# Fitting a minibinder to a YdhG-like domain

How can a small helical protein grip a surface that mixes exposed tyrosines, charged side chains and open stretches of backbone? It must cover nonpolar patches while giving a partner to each polar group it hides from water. The target here is a YdhG-like domain-containing protein from Actinomycetes, and the binder has 93 residues. All structures and outcomes below are computed, and none is measured.

Target: MEKTGQPVEEHLAGVTPKRRRADAERLVPLLTRVTGQPAEMWGTVVGFGQYHYKYASGHEGDAPAAGFAARKAATTVYVYDGVDAHQENLARLGPHTTGVGCIYLKDLDAVDLEVLEQIVAASYAKLGDGPWTDRARDGASS

Starting binder: GEEEIIDSIFKEIIEDMQDDDKKFVKEEFKLVIKFLKEKGSEGLEEFLKKLIKKLEKNGPMMVINVLKFVLKKLKQGVSPEVLKKVMEKFVNQ

The predicted pose of the binder on its target:
Amino acid sequence: MEKTGQPVEEHLAGVTPKRRRADAERLVPLLTRVTGQPAEMWGTVVGFGQYHYKYASGHEGDAPAAGFAARKAATTVYVYDGVDAHQENLARLGPHTTGVGCIYLKDLDAVDLEVLEQIVAASYAKLGDGPWTDRARDGASS
Amino acid sequence: GEEEIIDSIFKEIIEDMQDDDKKFVKEEFKLVIKFLKEKGSEGLEEFLKKLIKKLEKNGPMMVINVLKFVLKKLKQGVSPEVLKKVMEKFVNQ
Repeated sequence: MEKTGQPVEEHLAGVTPKRRRADAERLVPLLTRVTGQPAEMWGTVVGFGQYHYKYASGHEGDAPAAGFAARKAATTVYVYDGVDAHQENLARLGPHTTGVGCIYLKDLDAVDLEVLEQIVAASYAKLGDGPWTDRARDGASS
Repeated sequence: GEEEIIDSIFKEIIEDMQDDDKKFVKEEFKLVIKFLKEKGSEGLEEFLKKLIKKLEKNGPMMVINVLKFVLKKLKQGVSPEVLKKVMEKFVNQ
């Protein structure tokens, strides 16, 4: 996955509806604080930090270590270590649905943002702290 | 019915998946589908564990999560035939 170089504020200014944009604008400082990384555009994903992967075929690349996407129907918060690792906190989060590696949030005002911060912090730390092969700095999956 | 279960599992895997992840998941699903066609359903759990272990050192995290999710569904009693249909649906997207 590649960084696109588009300024994040330019991307957010085009986000609709107003609630989606307002929620995205709140998530940028929240995830910046949690990860200690600046927000950068990866296609349509607002990403924070990165990890390197190398696939068995020899294909390799970078991916964001944390991020979100402002989608029409919901805000998608990516949980790159998988949602199954966060079930206790998800039960405390407030209204949401999930996919395999993401949380869908329709309204951040209905969500416990401290719990969301705990989920992202734990997920980000797992990607940043583990022992890695000589070709990657990312943590081992648990 | 069975079709609703297939569609539900498929959506949980693919929704909001990034394109690079879709590409790599498709590659792994082709291996699992080939295993099922050639060896049948016996040994599927062990084959999935082997794929996961191969990827855990360096692989894209979302691909690892998808394989773990399929393994979890198998352990929860979802039939290998249902899982094969989910993976075929993914590959054919």

Each round makes paired substitutions in the binder and compares the result with the reference, the best design so far. Pairing means that the effect of either substitution can only be inferred.

## The first loop and helices 2 and 3

Binder Q18, in a loop, lies against target M1 and V45, while L55 in helix 3 rests on target Y55. What is the expected outcome of Q18L with L55D? Probably diminished binding. L18 trades target V45 for Y78, and D55 makes no lasting contact. A carboxylate is probably a poor replacement for leucine against an aromatic ring.

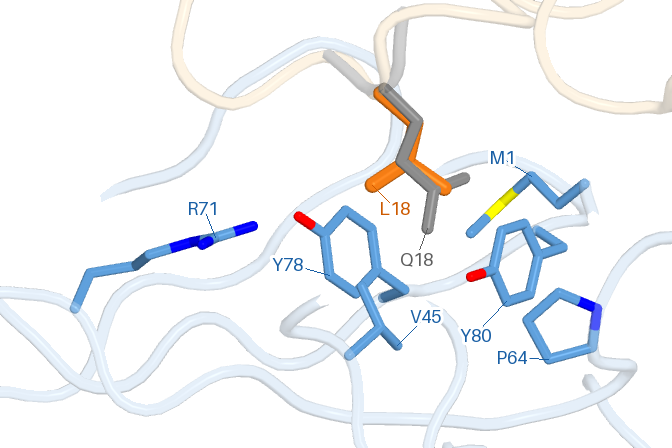
Q18L near target M1, V45 and Y78, with the old side chain gray, the new one orange and target residues blue. Here and below, any dashes link polar atoms that lie close in one sampled model; some don't hold up in repeat predictions, and the text doesn't count them.

Binder E28 in helix 2 leans on and hydrogen-bonds to target Y55; E56 in helix 3 grazes target A140. In short, what should E28P with E56R do? It is expected to weaken binding greatly. No reliable binding arrangement emerges. Proline removes the carboxylate and lacks a backbone NH, so it may also distort helix 2.

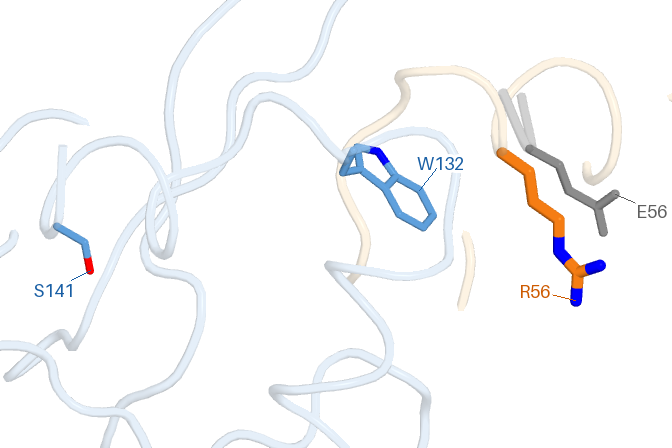
E56R near target W132 and S141.

Binder D16, in the first loop, forms a salt bridge with target R71, hydrogen-bonds to T76 and Y78, and touches Y104. F24 in helix 2 lies against target Y53, Y55 and H59. Suppose D16E and F24D were present: would the binder be poorer? Yes, the model predicts so. E16 keeps the salt bridge but loses the T76 bond, perhaps through its extra length. D24 hydrogen-bonds to H59 but leaves Y53.

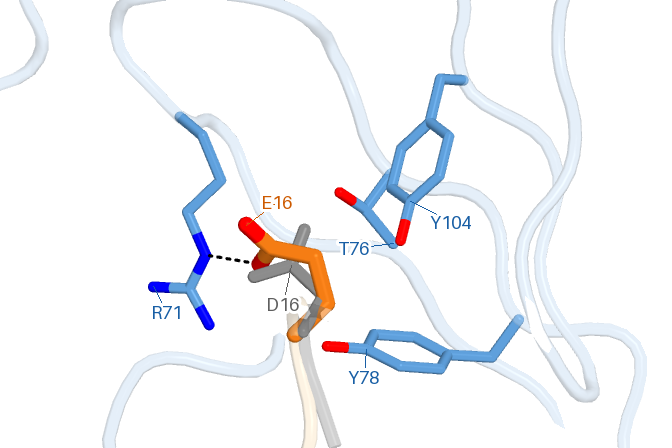
D16E among target R71, T76, Y78 and Y104.

## Helix 4 and the polar contacts around it

In helix 4, binder M61 nestles among target Y51, Y80 and L127, and M62 touches target Y80 and G101. Does the M61I, M62N variant outperform the reference? No, its predicted binding is far weaker. I61 keeps its neighbors and adds target W132, while N62 loses G101. Flexible, nonpolar methionines may fit here better than branched or polar replacements, though the contacts hardly explain so large a drop.

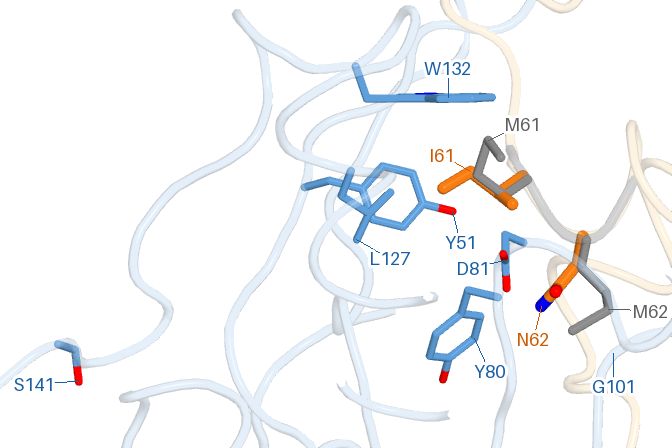
M61I and M62N near target Y51, Y80, G101, L127 and W132.

Binder D16 pairs with target R71, whereas V66 in helix 4 only brushes target V100. What is the likely result of D16W with V66A? Probably much diminished binding. The model finds no convincing placement. Tryptophan cannot supply the salt bridge and may be too bulky for this polar site.

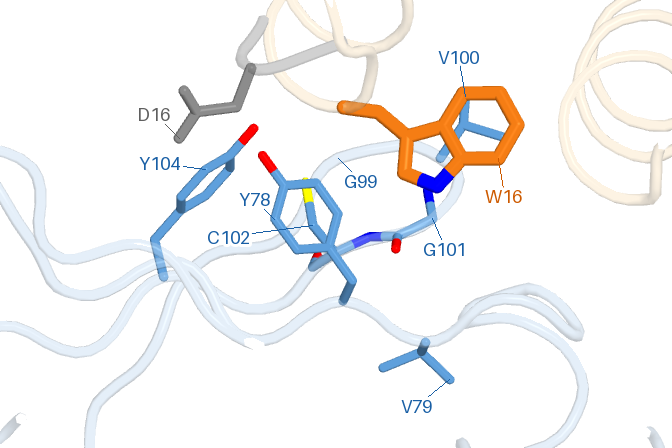
D16W laid onto the earlier design's pose, near target Y78, V100 and Y104.

Binder K54 in helix 3 grazes target A56, as V66 does target V100. What effect should K54R with V66F have? It is expected to reduce binding sharply. R54 finds no stable partner. F66 settles against V100, but binder E12 loses target G99 and V100, and E15 loses its hydrogen bond to target Y104. The large ring may displace that edge of the binder.

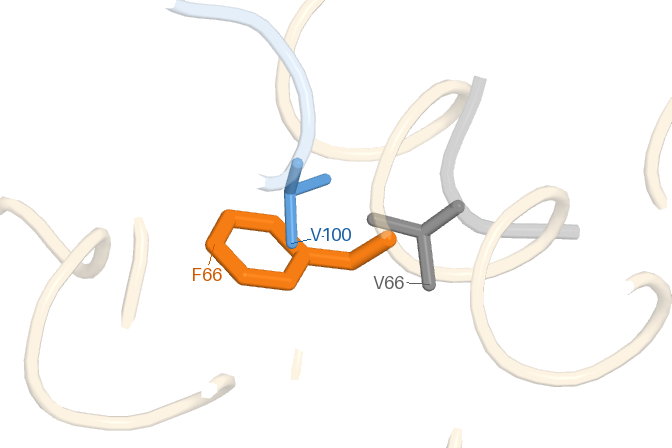
V66F beside target V100.

In helix 2, binder D20 hydrogen-bonds to the backbone of target M1, and E28 to target Y55. Would D20Q with E28P make a poorer binder? Yes, a far poorer one is predicted. Q20 keeps the M1 bond and adds one to target Y53, but P28 no longer holds Y55. Proline in the helix is again the likelier cause.

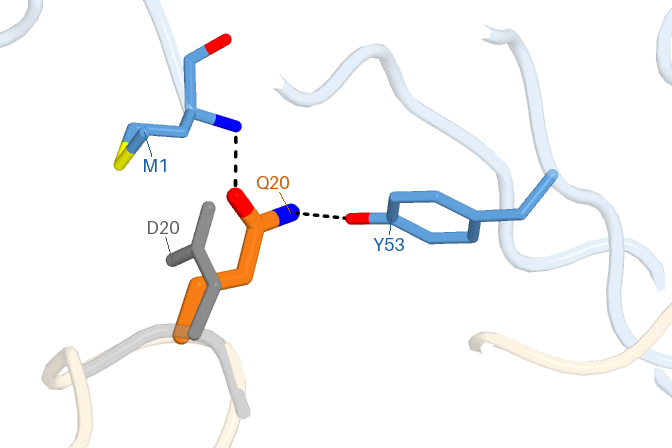
D20Q with target M1 and Y53.

Binder E15, in the first loop, touches target Y104 and bonds to it through the backbone; N65 in helix 4 hydrogen-bonds to the backbone of target Y80. Does E15R with N65D beat the reference? No, it falls far short in the prediction, with no dependable docking. Aspartate lacks asparagine's hydrogen-bond donor and would bring negative charge near target D81, although the charge reversal at 15 could also matter.

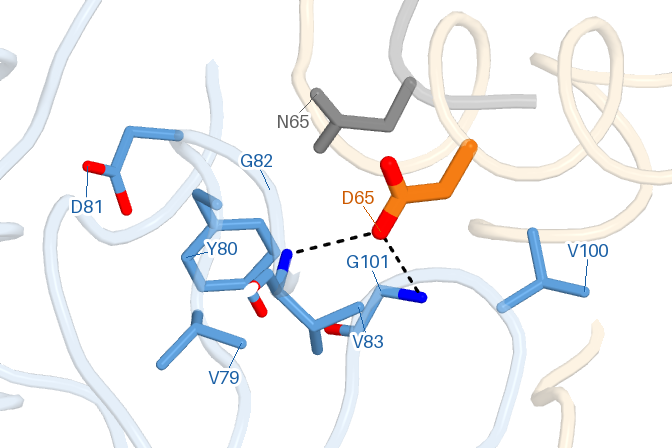
N65D near target Y80, D81 and G82.

## Around target Y53, K54 and Y55

Binder N58, in the loop before helix 4, pairs backbone to backbone with target K54, while D20 holds target M1. What outcome is expected from D20E with N58Q? Probably weaker binding. E20 switches to target Y53, and Q58 to target A56. Each side chain grows by one carbon, apparently overshooting its original partner.

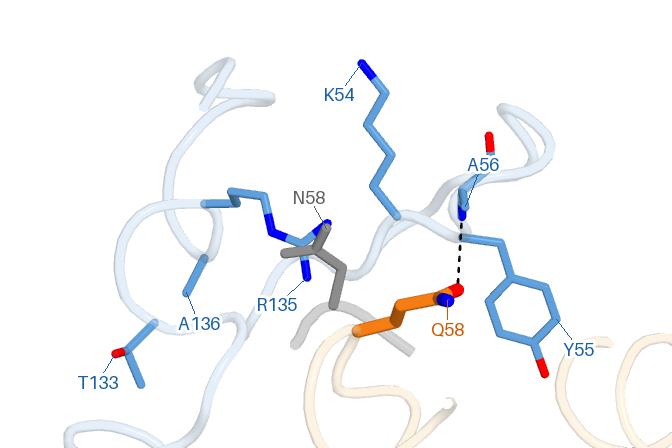
N58Q near target K54, Y55 and A56.

Binder P60, also in that loop, rests on target Y53 and Y55; binder K54 skims target A56. Briefly, how should K54Q with P60E affect binding? The pair is expected to diminish it. Q54 has no persistent contact. E60 retains both tyrosines and adds hydrogen bonds to target Y51 and Y55, but these may not repay burying a charge and losing proline's rigidity.

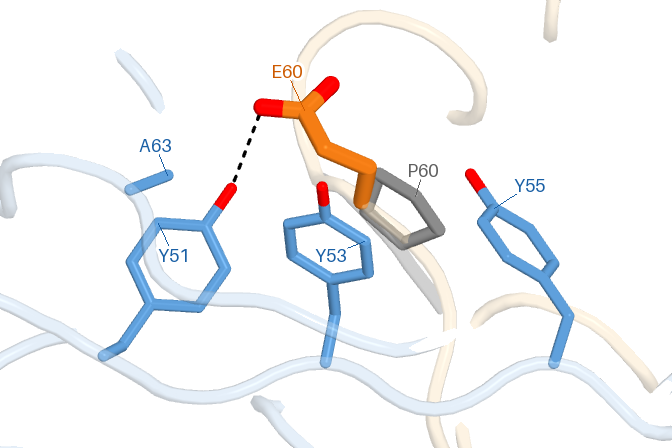
P60E among target Y51, Y53 and Y55.

Binder F24 and E28 both lie against target Y55, and F24 also reaches Y53 and H59. Suppose they became F24M and E28G: would binding suffer? Yes, according to the prediction. Both make backbone hydrogen bonds to Y55, but M24 packs only against H59, and binder M62 loses target Y80 and G101. Less cover for the tyrosines and a looser helix are plausible causes.

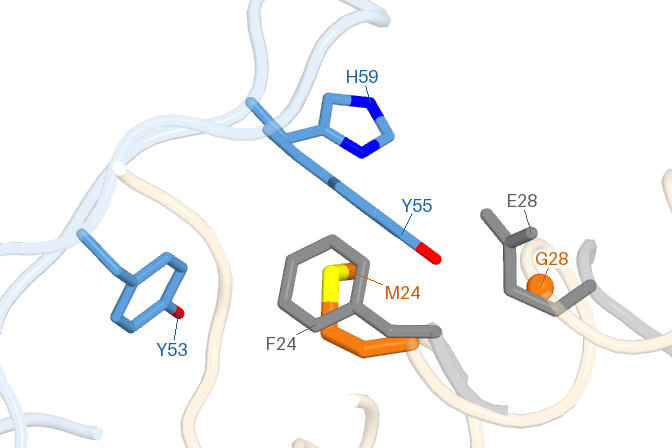
F24M and E28G near target Y53, Y55 and H59.

Binder F24 covers that aromatic patch, and N58 both touches and hydrogen-bonds to target K54. Does F24D with N58K outperform the reference? No, it is predicted to underperform. D24 retains only Y55, while the binder's K58 keeps the backbone bond without the packing. A small acid probably cannot replace the phenyl ring.

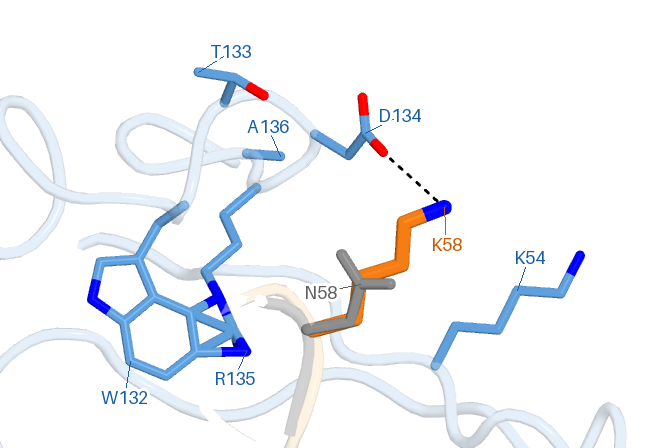
N58K near target K54, W132 and R135.

## The edge near target V100

Binder E15 sits against target Y104, and E56 only just reaches target A140. What is the expected outcome of E15W with E56L? Probably improved binding, and this design becomes the reference. W15 spreads across target G99, V100, G101 and C102, and L56 brushes target W132. Binder M62 gains target Y78, though E12 loses G99. Replacing charges with nonpolar groups may suit both surfaces.

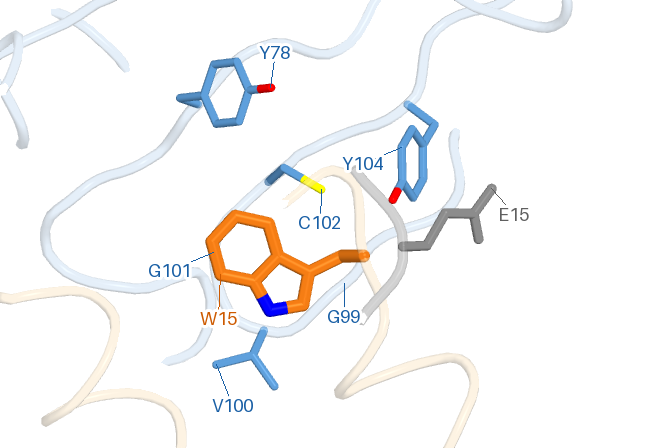
E15W near target G99, V100, G101, C102 and Y104.

Binder E12 in helix 1 pairs backbone to backbone with target V100, beside the stretch covered by W15. What effect should E12Y with W15S have? It is expected to enhance binding, giving a new reference that retains L56. Y12 keeps the backbone bond and lies across target T98, G99 and V100, while S15 makes only glancing contact. Tyrosine seems to take over the job of covering this flat stretch, so tryptophan at 15 is dispensable in this setting.

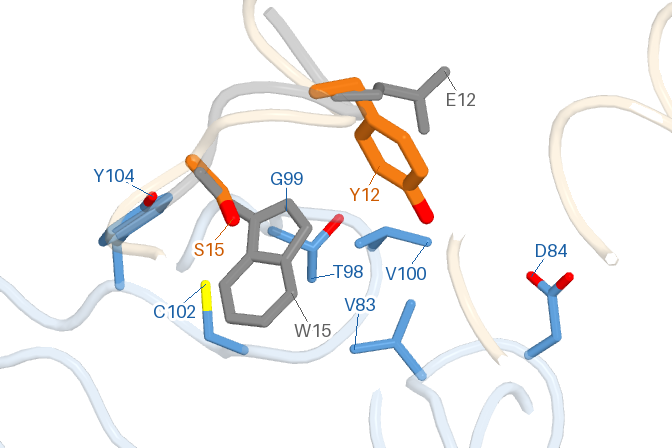
W15S and E12Y near target T98, G99, V100 and Y104.

Binder I13 in helix 1 grazes target V100, and K72 in helix 4 forms a salt bridge with target D84. Would I13T with K72R give a poorer binder? Yes, that is the prediction. Both contacts survive, and binder V66 even settles onto V100, so the interface offers no clear explanation. Threonine may support helix 1 less well.

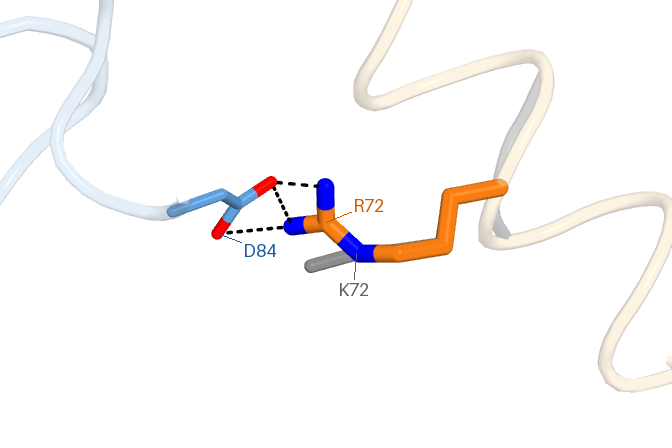
K72R with target D84.

## The binder's loops and adjoining helices

Binder E27 in helix 2 brushes target Y55, and L55 in helix 3 rests on it. Does E27G with L55P outperform the reference? No, weaker binding is predicted. Neither new residue holds the target, binder N58 stops packing against target K54, and G59 loses its backbone bond to target R135. Glycine and proline both tend to destabilize helices, which may unsettle the nearby loop.

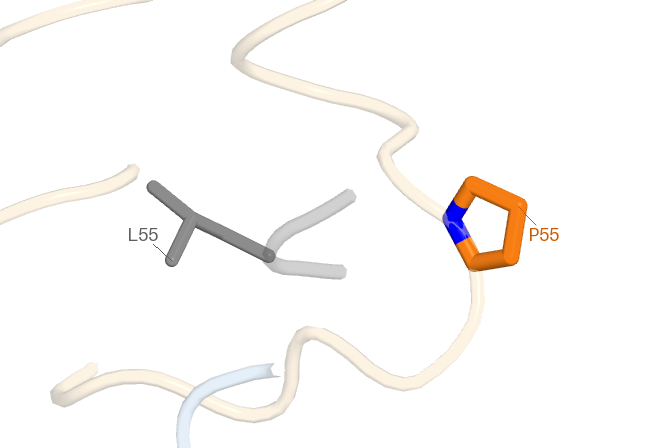
L55P, with the old binder laid onto the new pose and no target residue close enough to draw.

In the current reference, binder D16 bonds to target R71, T76, Y78 and Y104, and the loop residue G59 to target R135. What is expected of D16T with G59P? Probably greatly diminished binding. No trustworthy complex is obtained. Threonine removes the charge facing R71, and proline may forbid a turn that glycine allows.

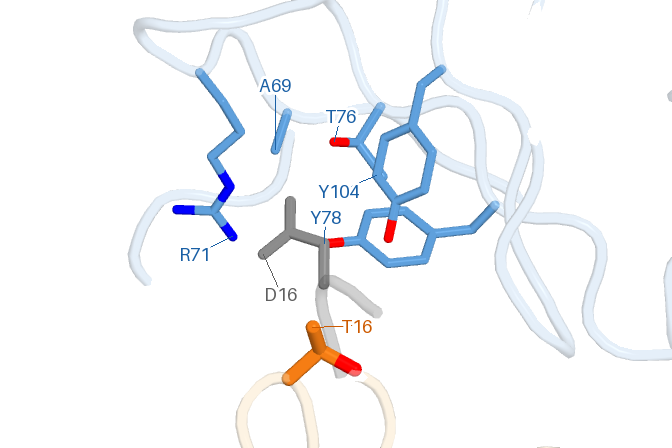
D16T among target R71, T76, Y78 and Y104.

Binder D16 occupies that polar site, while E28 hydrogen-bonds to target Y55. What should D16S with E28L do? It is expected to weaken binding severely. The binder's position becomes uncertain. Serine cannot form the salt bridge, and leucine's side chain cannot hydrogen-bond, so both changes may contribute.

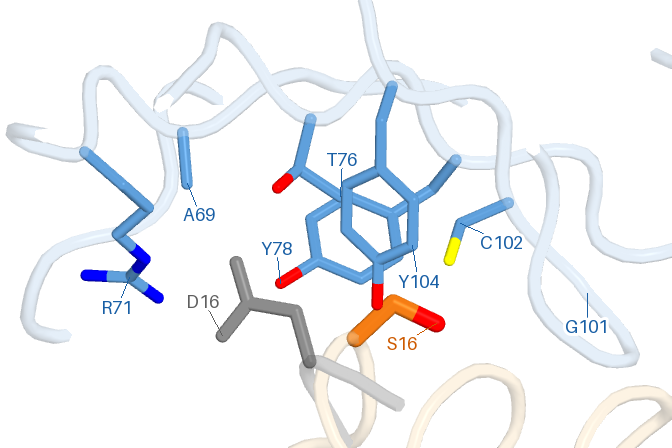
D16S laid onto the earlier design's pose, near target R71, T76, Y78 and Y104.

Binder Y12 covers target T98 to V100, and D16 faces target R71. Suppose Y12M and D16Y were present: would the binder be poorer? Yes, far poorer in the model, with no credible bound arrangement. The flat ring at 12 disappears, while a bulky, neutral one replaces the acid that probably anchors the loop.

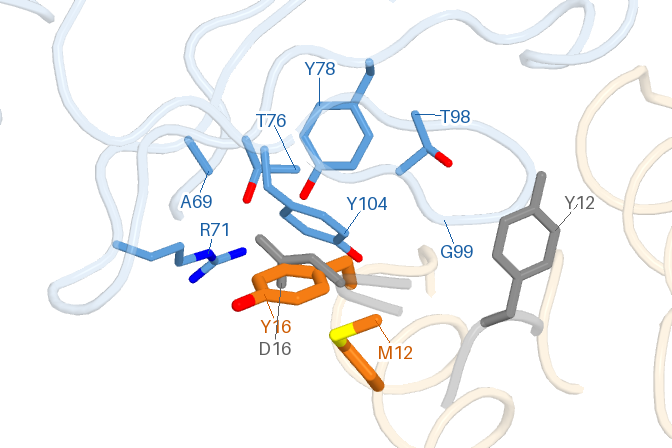
D16Y and Y12M near target R71, T76, T98, G99 and Y104.

## What this target wants

The best design comes from round 14. It carries E12Y, E15S and E56L, and its predicted binding is far better than that of the start, with a confidently modelled interface.

Final binder: GEEEIIDSIFKYIISDMQDDDKKFVKEEFKLVIKFLKEKGSEGLEEFLKKLIKKLLKNGPMMVINVLKFVLKKLKQGVSPEVLKKVMEKFVNQ

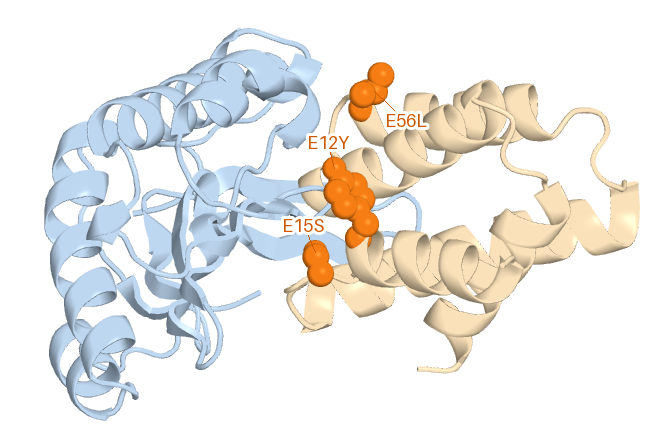
The final complex, with the target pale blue, the binder pale orange and side chains that differ from the start as orange spheres.

The predictions favor a short acid at binder position 16, facing target R71, T76, Y78 and Y104. Every pair replacing this aspartate fares worse, and only glutamate preserves a recognizable complex. They also favor aromatic cover near target G99 and V100, best supplied by Y12 with a small residue at 15, and leucine at 56 beside target W132.

Binder F24, L55 and P60 provide nonpolar surfaces for the target's Y53 and Y55 patch, with E28 adding a hydrogen bond. In helix 4, M61 and M62 fit around target Y80, N65 bonds to its backbone, F69 covers target V100, and K72 pairs with target D84. Short side chains at binder D20, N58 and G59 appear to suit their contacts with target M1, K54 and R135.

Although no substitution is tested alone, the predictions argue against proline or glycine within helices, acids in place of the nonpolar residues on the tyrosine patch, and a large ring at binder position 66. Added contacts seem to be of little use when they come at the cost of these existing ones.